# Editing a minibinder against RlpA

The target is the probable endolytic peptidoglycan transglycosylase RlpA from Cyanobacteriota.

Target sequence: MNFNSWRSPLFLTLTSLLLFTPHLGNAQQSMEGLAAWYGPGFVGNRTANGEIFNPNELTAAHRSLPFNTQLRVTHITNGKSVIVRINDRLGDPTVIIDLSMGAAKVIGLSGKARVRLEILKQSP

Starting binder: EVFFYDLVIEIERPGRRYYAYVMEDDGPRYYVRILYRDDDGGKQYRDLYVSSRDRDAVRAAVEAFLE

Folding the sequences together gives this model.
């Protein structure tokens, strides 16, 4: 009768020293891209949610986020941020968000610039 | 804090009106945003880089770009 007298558990403790330092990728990094601003030519028009466009209100256009979603928009170069409410739709794929003139002024967005969007938890 | 929102050029074409205004790029160029509504009423943009923010020069460049 040949018993395995070999002591097997010695290596199991070494494998558990492979530390789980998982530097997992950020699943939340999808909300960065170019921003612009709009207002000229649209004053007095209705936004896609039916409001009268007010260029001085802190609002924005987005392609798909629900209306009345609140976002923190951070200008990546200068670090300034503004909270905007989505009230309009954006069809142009070259930007991820289009800010009202008032919101653009808050973050010093004088032209196209890279921004980060953070969805604030808001219910309508 | 620099805002270039005070230069707005209206350009009218048959059946469509365009609004063009100058933005500053991150570099030494100027960026013109040309806004219009498409046939479904959606907001659309076309981009044009220019070397001058002179009103007549920008208008000429935008008119040439649209045709």
């Amino acid at each position: 009768m040949n018993f395995n007298s070999w002591r097997s558990p010695l290596f199991l403790t070494l494998t558990s020293l492979l530390l789980f330092t998982p530097h997992l990728g950020n699943a939340q990094q999808s909300m960065e891209g170019l921003a612009a601003w709009y207002g000229p030519g649209f004053v007095g028009n209705r936004t896609a949610n039916g409001e009268i466009f007010n260029p001085n209100e802190l609002t924005a256009a987005h392609r798909s986020l629900p209306f009345n979603t609140q976002l923190r928009v951070t200008h990546i170069t200068n670090g300034k941020s503004v909270i905007v409410r989505i009230n309009d739709r954006l069809g142009d794929p070259t930007v991820i968000i289009d800010l009202s003139m008032g919101a653009a002024k808050v973050i010093g967005l004088s032209g196209k610039a890279r921004v980060r969007l953070e969805i604030l938890k808001q219910s309508p | 804090e620099v805002f270039f929102y005070d230069l707005v050029i209206e350009i009218e074409r048959p059946g469509r009106r365009y609004y063009a205004y100058v933005m500053e790029d991150d570099g030494p160029r100027y960026y013109v945003r040309i806004l219009y509504r498409d046939d479904d009423g959606g907001k659309q943009y076309r981009d044009l880089y220019v070397s001058s923010r002179d009103r007549d020069a920008v208008r000429a460049a935008v008119e040439a770009f649209l045709e």

Every structure and outcome here comes from computational prediction, and none has been confirmed by experiment.

## 1. V2I, M23Y, Y31A and K43R

In the starting binder, our first parent, Val2 grazes target Ser110, Met23 rests on target Trp37 and Gly111, and Tyr31 hydrogen-bonds to target Lys112. Binder Lys43 lies against target Tyr38 and Phe42 and pairs with Asp88.

If tested, this candidate is expected to come out behind the parent. It cannot be placed reliably on the target, and no single edit can be blamed.

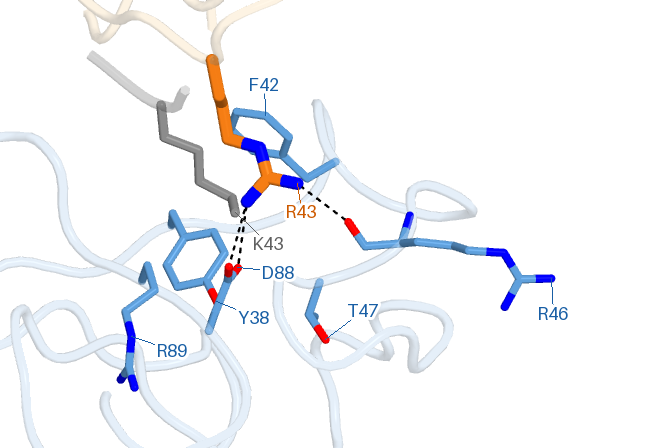
K43R, with the old side chain gray and the new one orange, near target Tyr38, Phe42 and Asp88 in blue. Each close-up shows one of several predicted models, with close polar atoms joined by dashes; a bond that most other predictions lack is treated as absent in the text.

## 2. D47Y

Binder Asp47 forms a salt bridge with target Lys112. With D47Y, the binder is predicted to grip worse. Its placement is uncertain, but losing the negative charge opposite that lysine is a likely cause.

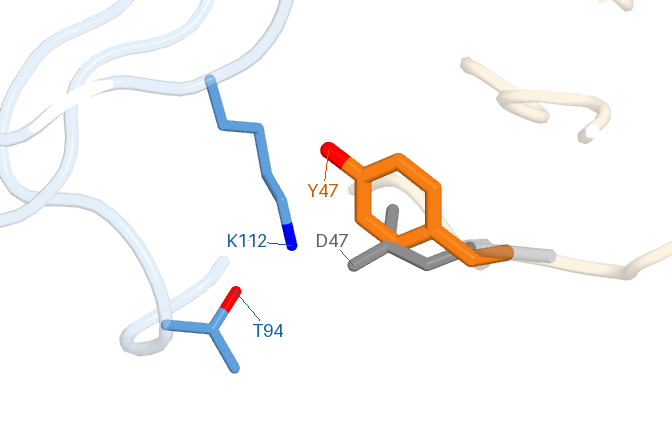
D47Y beside target Thr94 and Lys112.

## 3. L35Q

Leu35, on the binder's third strand, leans on target Phe42. L35Q yields a binder expected to hold more firmly, and it becomes the parent.

Gln35 keeps that contact, adds target Tyr38, and hydrogen-bonds to the target backbone at Trp37 and Gly39. Its amide probably satisfies polar groups that leucine cannot. Nearby, binder Arg33 gives up its bonds to target Trp37 and Asp98.

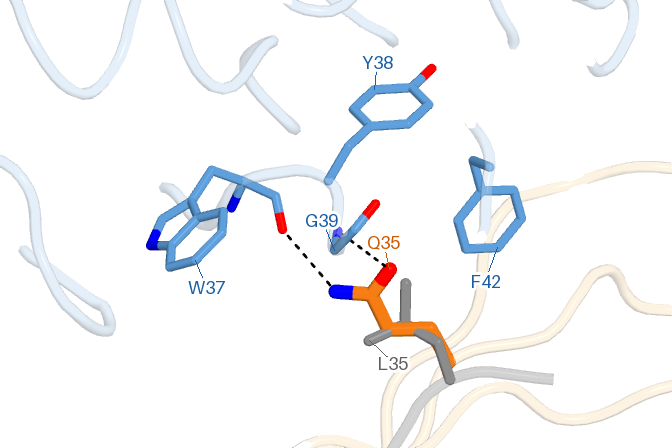
L35Q with target Trp37, Tyr38, Gly39 and Phe42.

## 4. R37Y and K43D

Binder Arg37 now pairs with target Asp88. Binder Lys43 pairs with target Asp98 and makes backbone hydrogen bonds to the target loop at Arg89, Gly91 and Asp92.

With these edits, predicted binding goes down sharply, and no dependable pose emerges. Removing two positive charges and adding a carboxylate near two target aspartates plausibly turns attraction into repulsion.

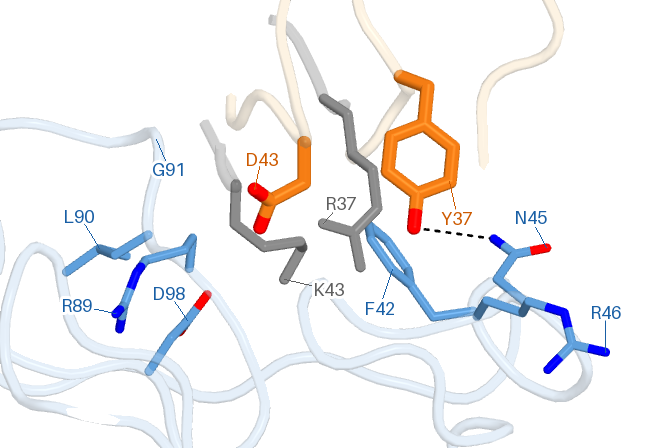
K43D and R37Y with target Phe42, Arg89 and Asp98.

## 5. F3Y and Y21E

Binder Phe3 sits in a loop against target Ala104, Lys105, Leu109 and Ser110, while second-strand Tyr21 covers target Trp37, Gly39 and Pro40.

The predicted result is a loss of affinity. The new contacts are unresolved; glutamate may suit that largely nonpolar patch poorly, though F3Y could also contribute.

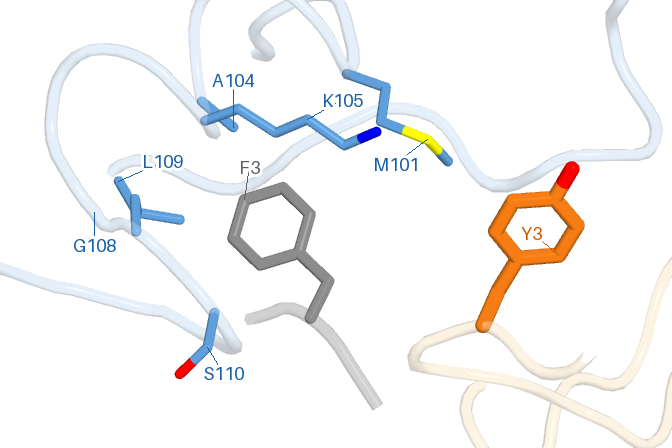
F3Y, laid onto the parent's pose, near target Ala104, Lys105 and Leu109.

## 6. Q44N

Gln44, on the binder's fourth strand, touches target Gly91 and Asp92 and hydrogen-bonds to the Gly91 backbone. The Q44N candidate is predicted to show weaker binding than the parent. Without a trustworthy pose, I can only suggest that an amide one carbon shorter misses that bond.

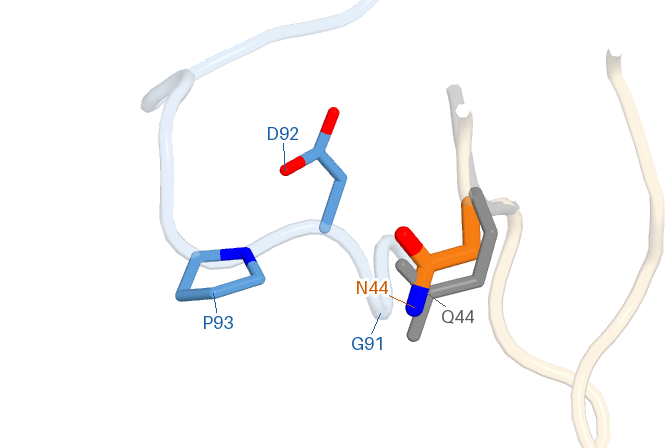
Q44N beside target Gly91, Asp92 and Pro93.

## 7. R33F

Binder Arg33 hydrogen-bonds to the backbone of target Gly111 but sits close to another positive charge, target Lys112. If R33F is tested, it is expected to come out about level with the parent, which stays.

Phe33 lies against target Ala36, Trp37 and Lys112. New packing and relief from repulsion may roughly offset the lost hydrogen bond.

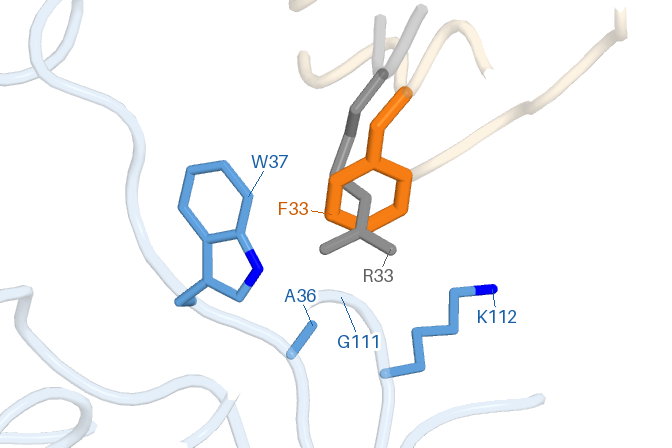
R33F among target Ala36, Trp37, Gly111 and Lys112.

## 8. Y19A and R33I

Binder Tyr19 covers target Gly41 and Phe42, and binder Arg33 still faces target Gly111 and Lys112. With both edits, the modelled grip is worse and the binding geometry unclear. Stripping the ring from position 19 probably costs packing, but the isoleucine may matter too.

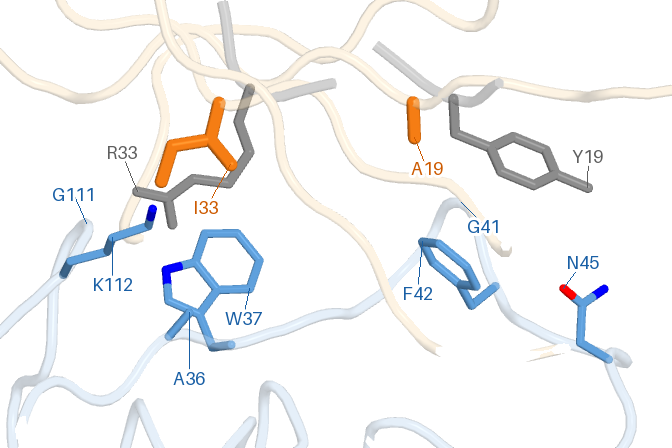
Y19A and R33I with target Trp37, Gly41, Phe42 and Lys112.

## 9. Y31V

Binder Tyr31 has no consistent target contact in this parent. Y31V yields a binder predicted to hold less firmly.

Val31 has none either, so direct contacts do not explain the result. The effect may be indirect, since binder Tyr19 loses target Phe42 and binder Tyr45 loses its backbone hydrogen bond to target Asp92.

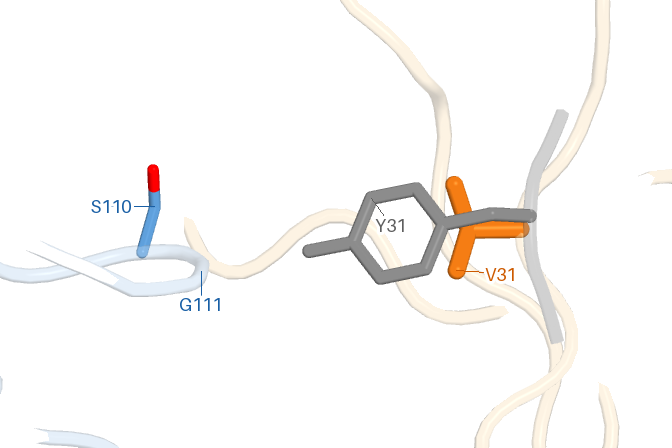
Y31V with target Ser110 and Gly111.

## 10. R33Q, Q35M, Y45W and D47E

Binder Arg33 and Asp47 flank target Lys112, and binder Gln35 bonds to the target backbone. Binder Tyr45 touches target Ala36 and Asp92 and hydrogen-bonds to Asp98.

Computed binding falls steeply, leaving no credible pose. Methionine cannot reproduce the amide's hydrogen bonds, and tryptophan is bulkier than tyrosine and lacks its hydroxyl. Both are suspects, but neither is isolated.

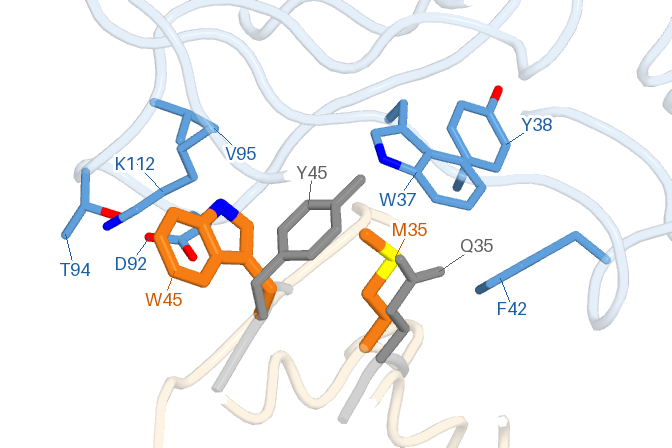
Y45W and Q35M with target Trp37, Tyr38, Phe42 and Asp92.

## 11. V2I, R33F, Q44N and D47E

In the parent, Val2 has no stable contact, Arg33 and Asp47 meet target Lys112, and Gln44 bonds to target Gly91. The predicted result is an affinity gain, and all four edits carry forward.

Ile2 reaches target Lys105, Phe33 covers target Ala36, Trp37 and Lys112, Asn44 touches target Asp92, and Glu47 preserves the salt bridge. Alone, R33F is predicted to be neutral and Q44N harmful, so the benefit seems to depend on the other edits or on the combination.

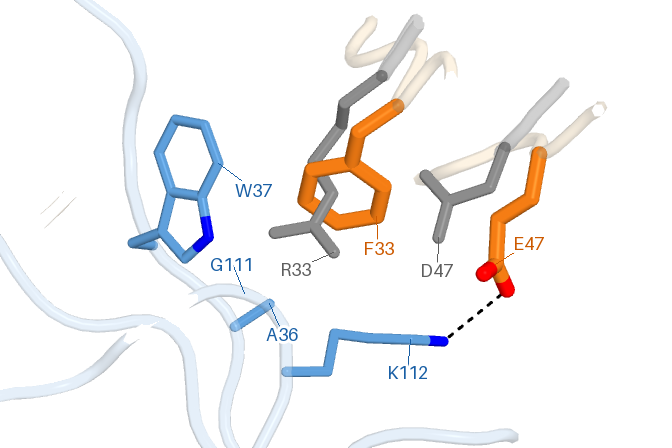
R33F and D47E with target Ala36, Trp37 and Lys112.

## 12. E1D

Glu1, at the binder's tip, only brushes target Lys105. The E1D candidate is expected to bind on par with the parent, and it is not kept. Asp1 makes the same glancing contact with the same charge, which likely explains the tie.

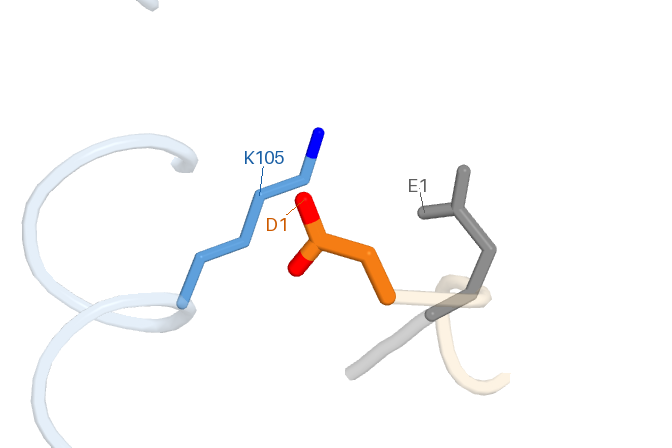
E1D near target Lys105.

## 13. F33Q, R37F, K43H and Y45K

Binder Phe33 covers target Trp37, binder Arg37 pairs with target Asp88, and binder Lys43 and Tyr45 both engage target Asp98. If tested, this candidate is predicted to finish far behind the parent.

Gln33 hardly reaches the target, and Phe37 trades its salt bridge for contact with target Phe42 and Asn45. His43 hydrogen-bonds to target Asp88, and Lys45 pairs with target Asp98. These polar contacts apparently cannot repay the combined losses, including aromatic packing at 33 and 45.

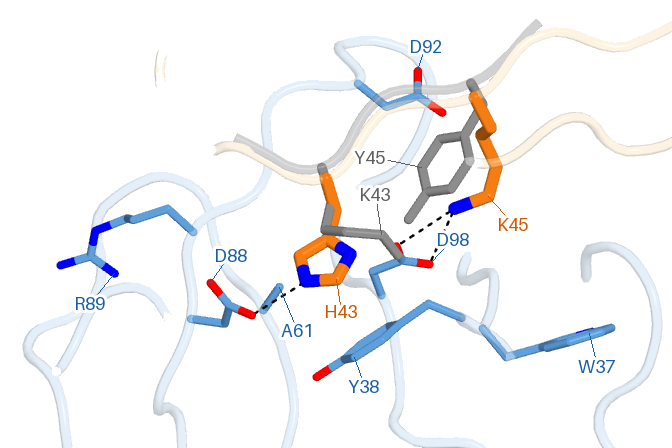
K43H and Y45K with target Tyr38, Asp88 and Asp98.

## 14. Y21L

Binder Tyr21 lies over target Trp37, Gly39 and Pro40 and now hydrogen-bonds to the Gly41 backbone. With Y21L, the binder is expected to grip worse.

Leu21 retains only target Trp37 and Pro40, and binder Gln35 loses its bond to target Gly39. The site appears to reward tyrosine's reach and hydroxyl beyond simple hydrophobicity.

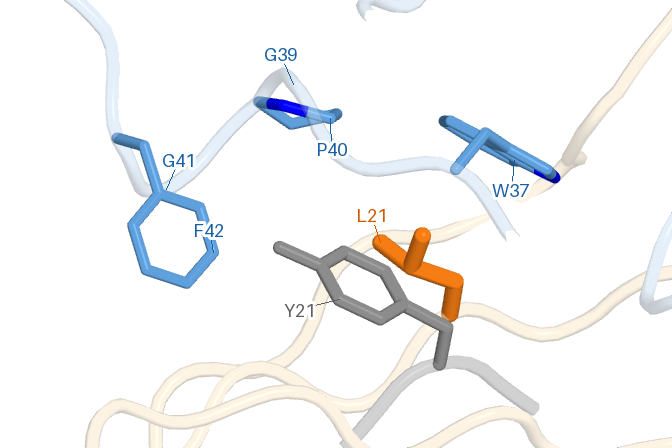
Y21L with target Trp37, Gly39, Pro40 and Gly41.

## 15. M23R and K43L

Binder Met23 touches target Trp37, while binder Lys43 runs along target Tyr38 and Phe42 and pairs with Asp98. These edits yield a binder modelled to hold more firmly, and it becomes the parent.

Leu43 loses the salt bridge but keeps the aromatic neighbours and the backbone bonds to the target loop. Arg23 merely skims target Ser110 and Gly111. Position 43 seems able to do without a charge when it packs well, though the gain belongs to the pair.

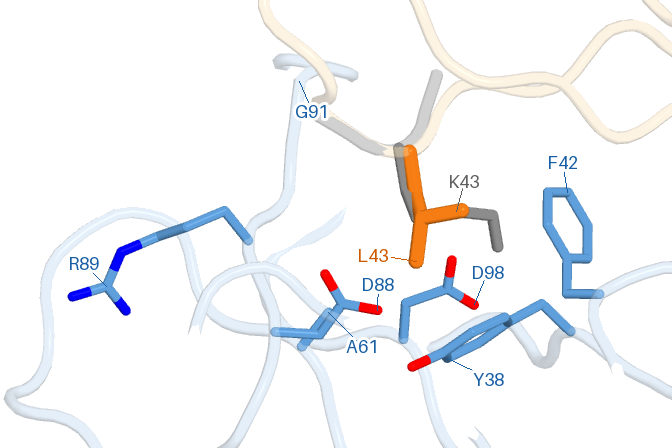
K43L among target Tyr38, Phe42, Arg89 and Asp98.

## 16. R53K

Binder Arg53 sits in a loop with no lasting target contact. With R53K, predicted binding goes up, and the edit is kept.

Lys53 also stays off the target, so its contacts offer no explanation. Elsewhere, binder Phe33 regains target Lys112, and binder Tyr45 bonds to target Asp92 and Asp98 instead of Thr94.

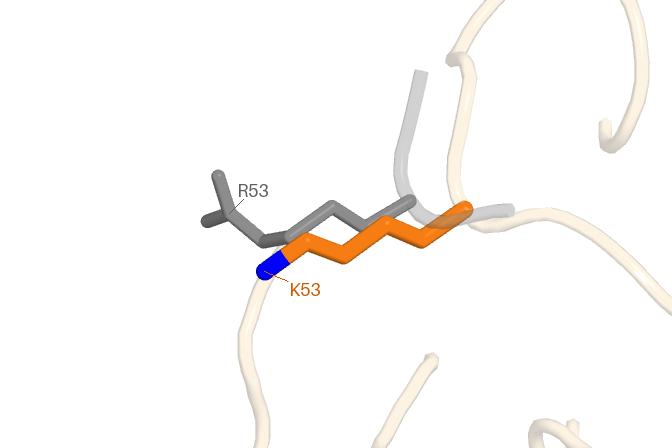
R53K, with no target residue close enough to draw.

## What this target wants from a binder

Candidate 16 is the best overall and is predicted to bind far better than the start. It carries V2I, M23R, R33F, L35Q, K43L, Q44N, D47E and R53K.

Final binder: EIFFYDLVIEIERPGRRYYAYVREDDGPRYYVFIQYRDDDGGLNYRELYVSSKDRDAVRAAVEAFLE

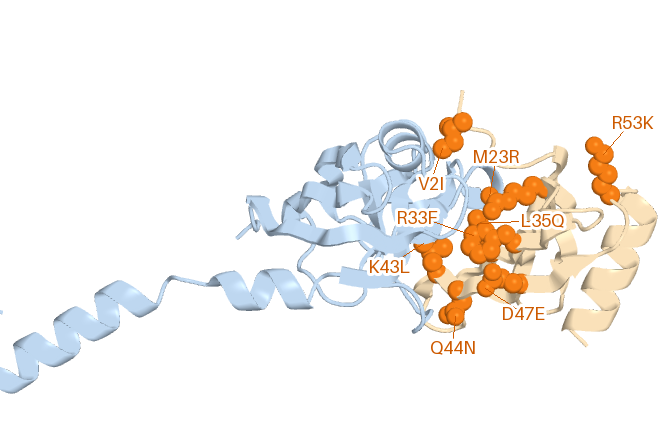
The final complex, with the target pale blue, the binder pale orange and side chains that differ from the start as orange spheres.

The predictions favor covering the target from Trp37 to Phe42 while hydrogen-bonding to its backbone. On the binder, that means glutamine at 35, the clearest single gain at the interface, and tyrosines at 19 and 21. Phenylalanine at 33 and leucine at 43 join this packing as parts of favorable combinations.

They also favor backbone pairing between binder position 43 and the target loop from Arg89 to Asp92, with binder Tyr45 reaching target Asp98. Charges are best matched, with binder Arg37 facing target Asp88 and an acid at 47 facing target Lys112. Nonpolar Ile2 and Phe4 of the binder cover the target helix around Lys105.

The predictions argue against losing the acid at 47, replacing binder Tyr21 with leucine, shortening binder Gln44 on its own, or trimming binder Tyr31 because it looks idle. Less certainly, they disfavor an acid at 43 and edits that remove several of these anchors at once.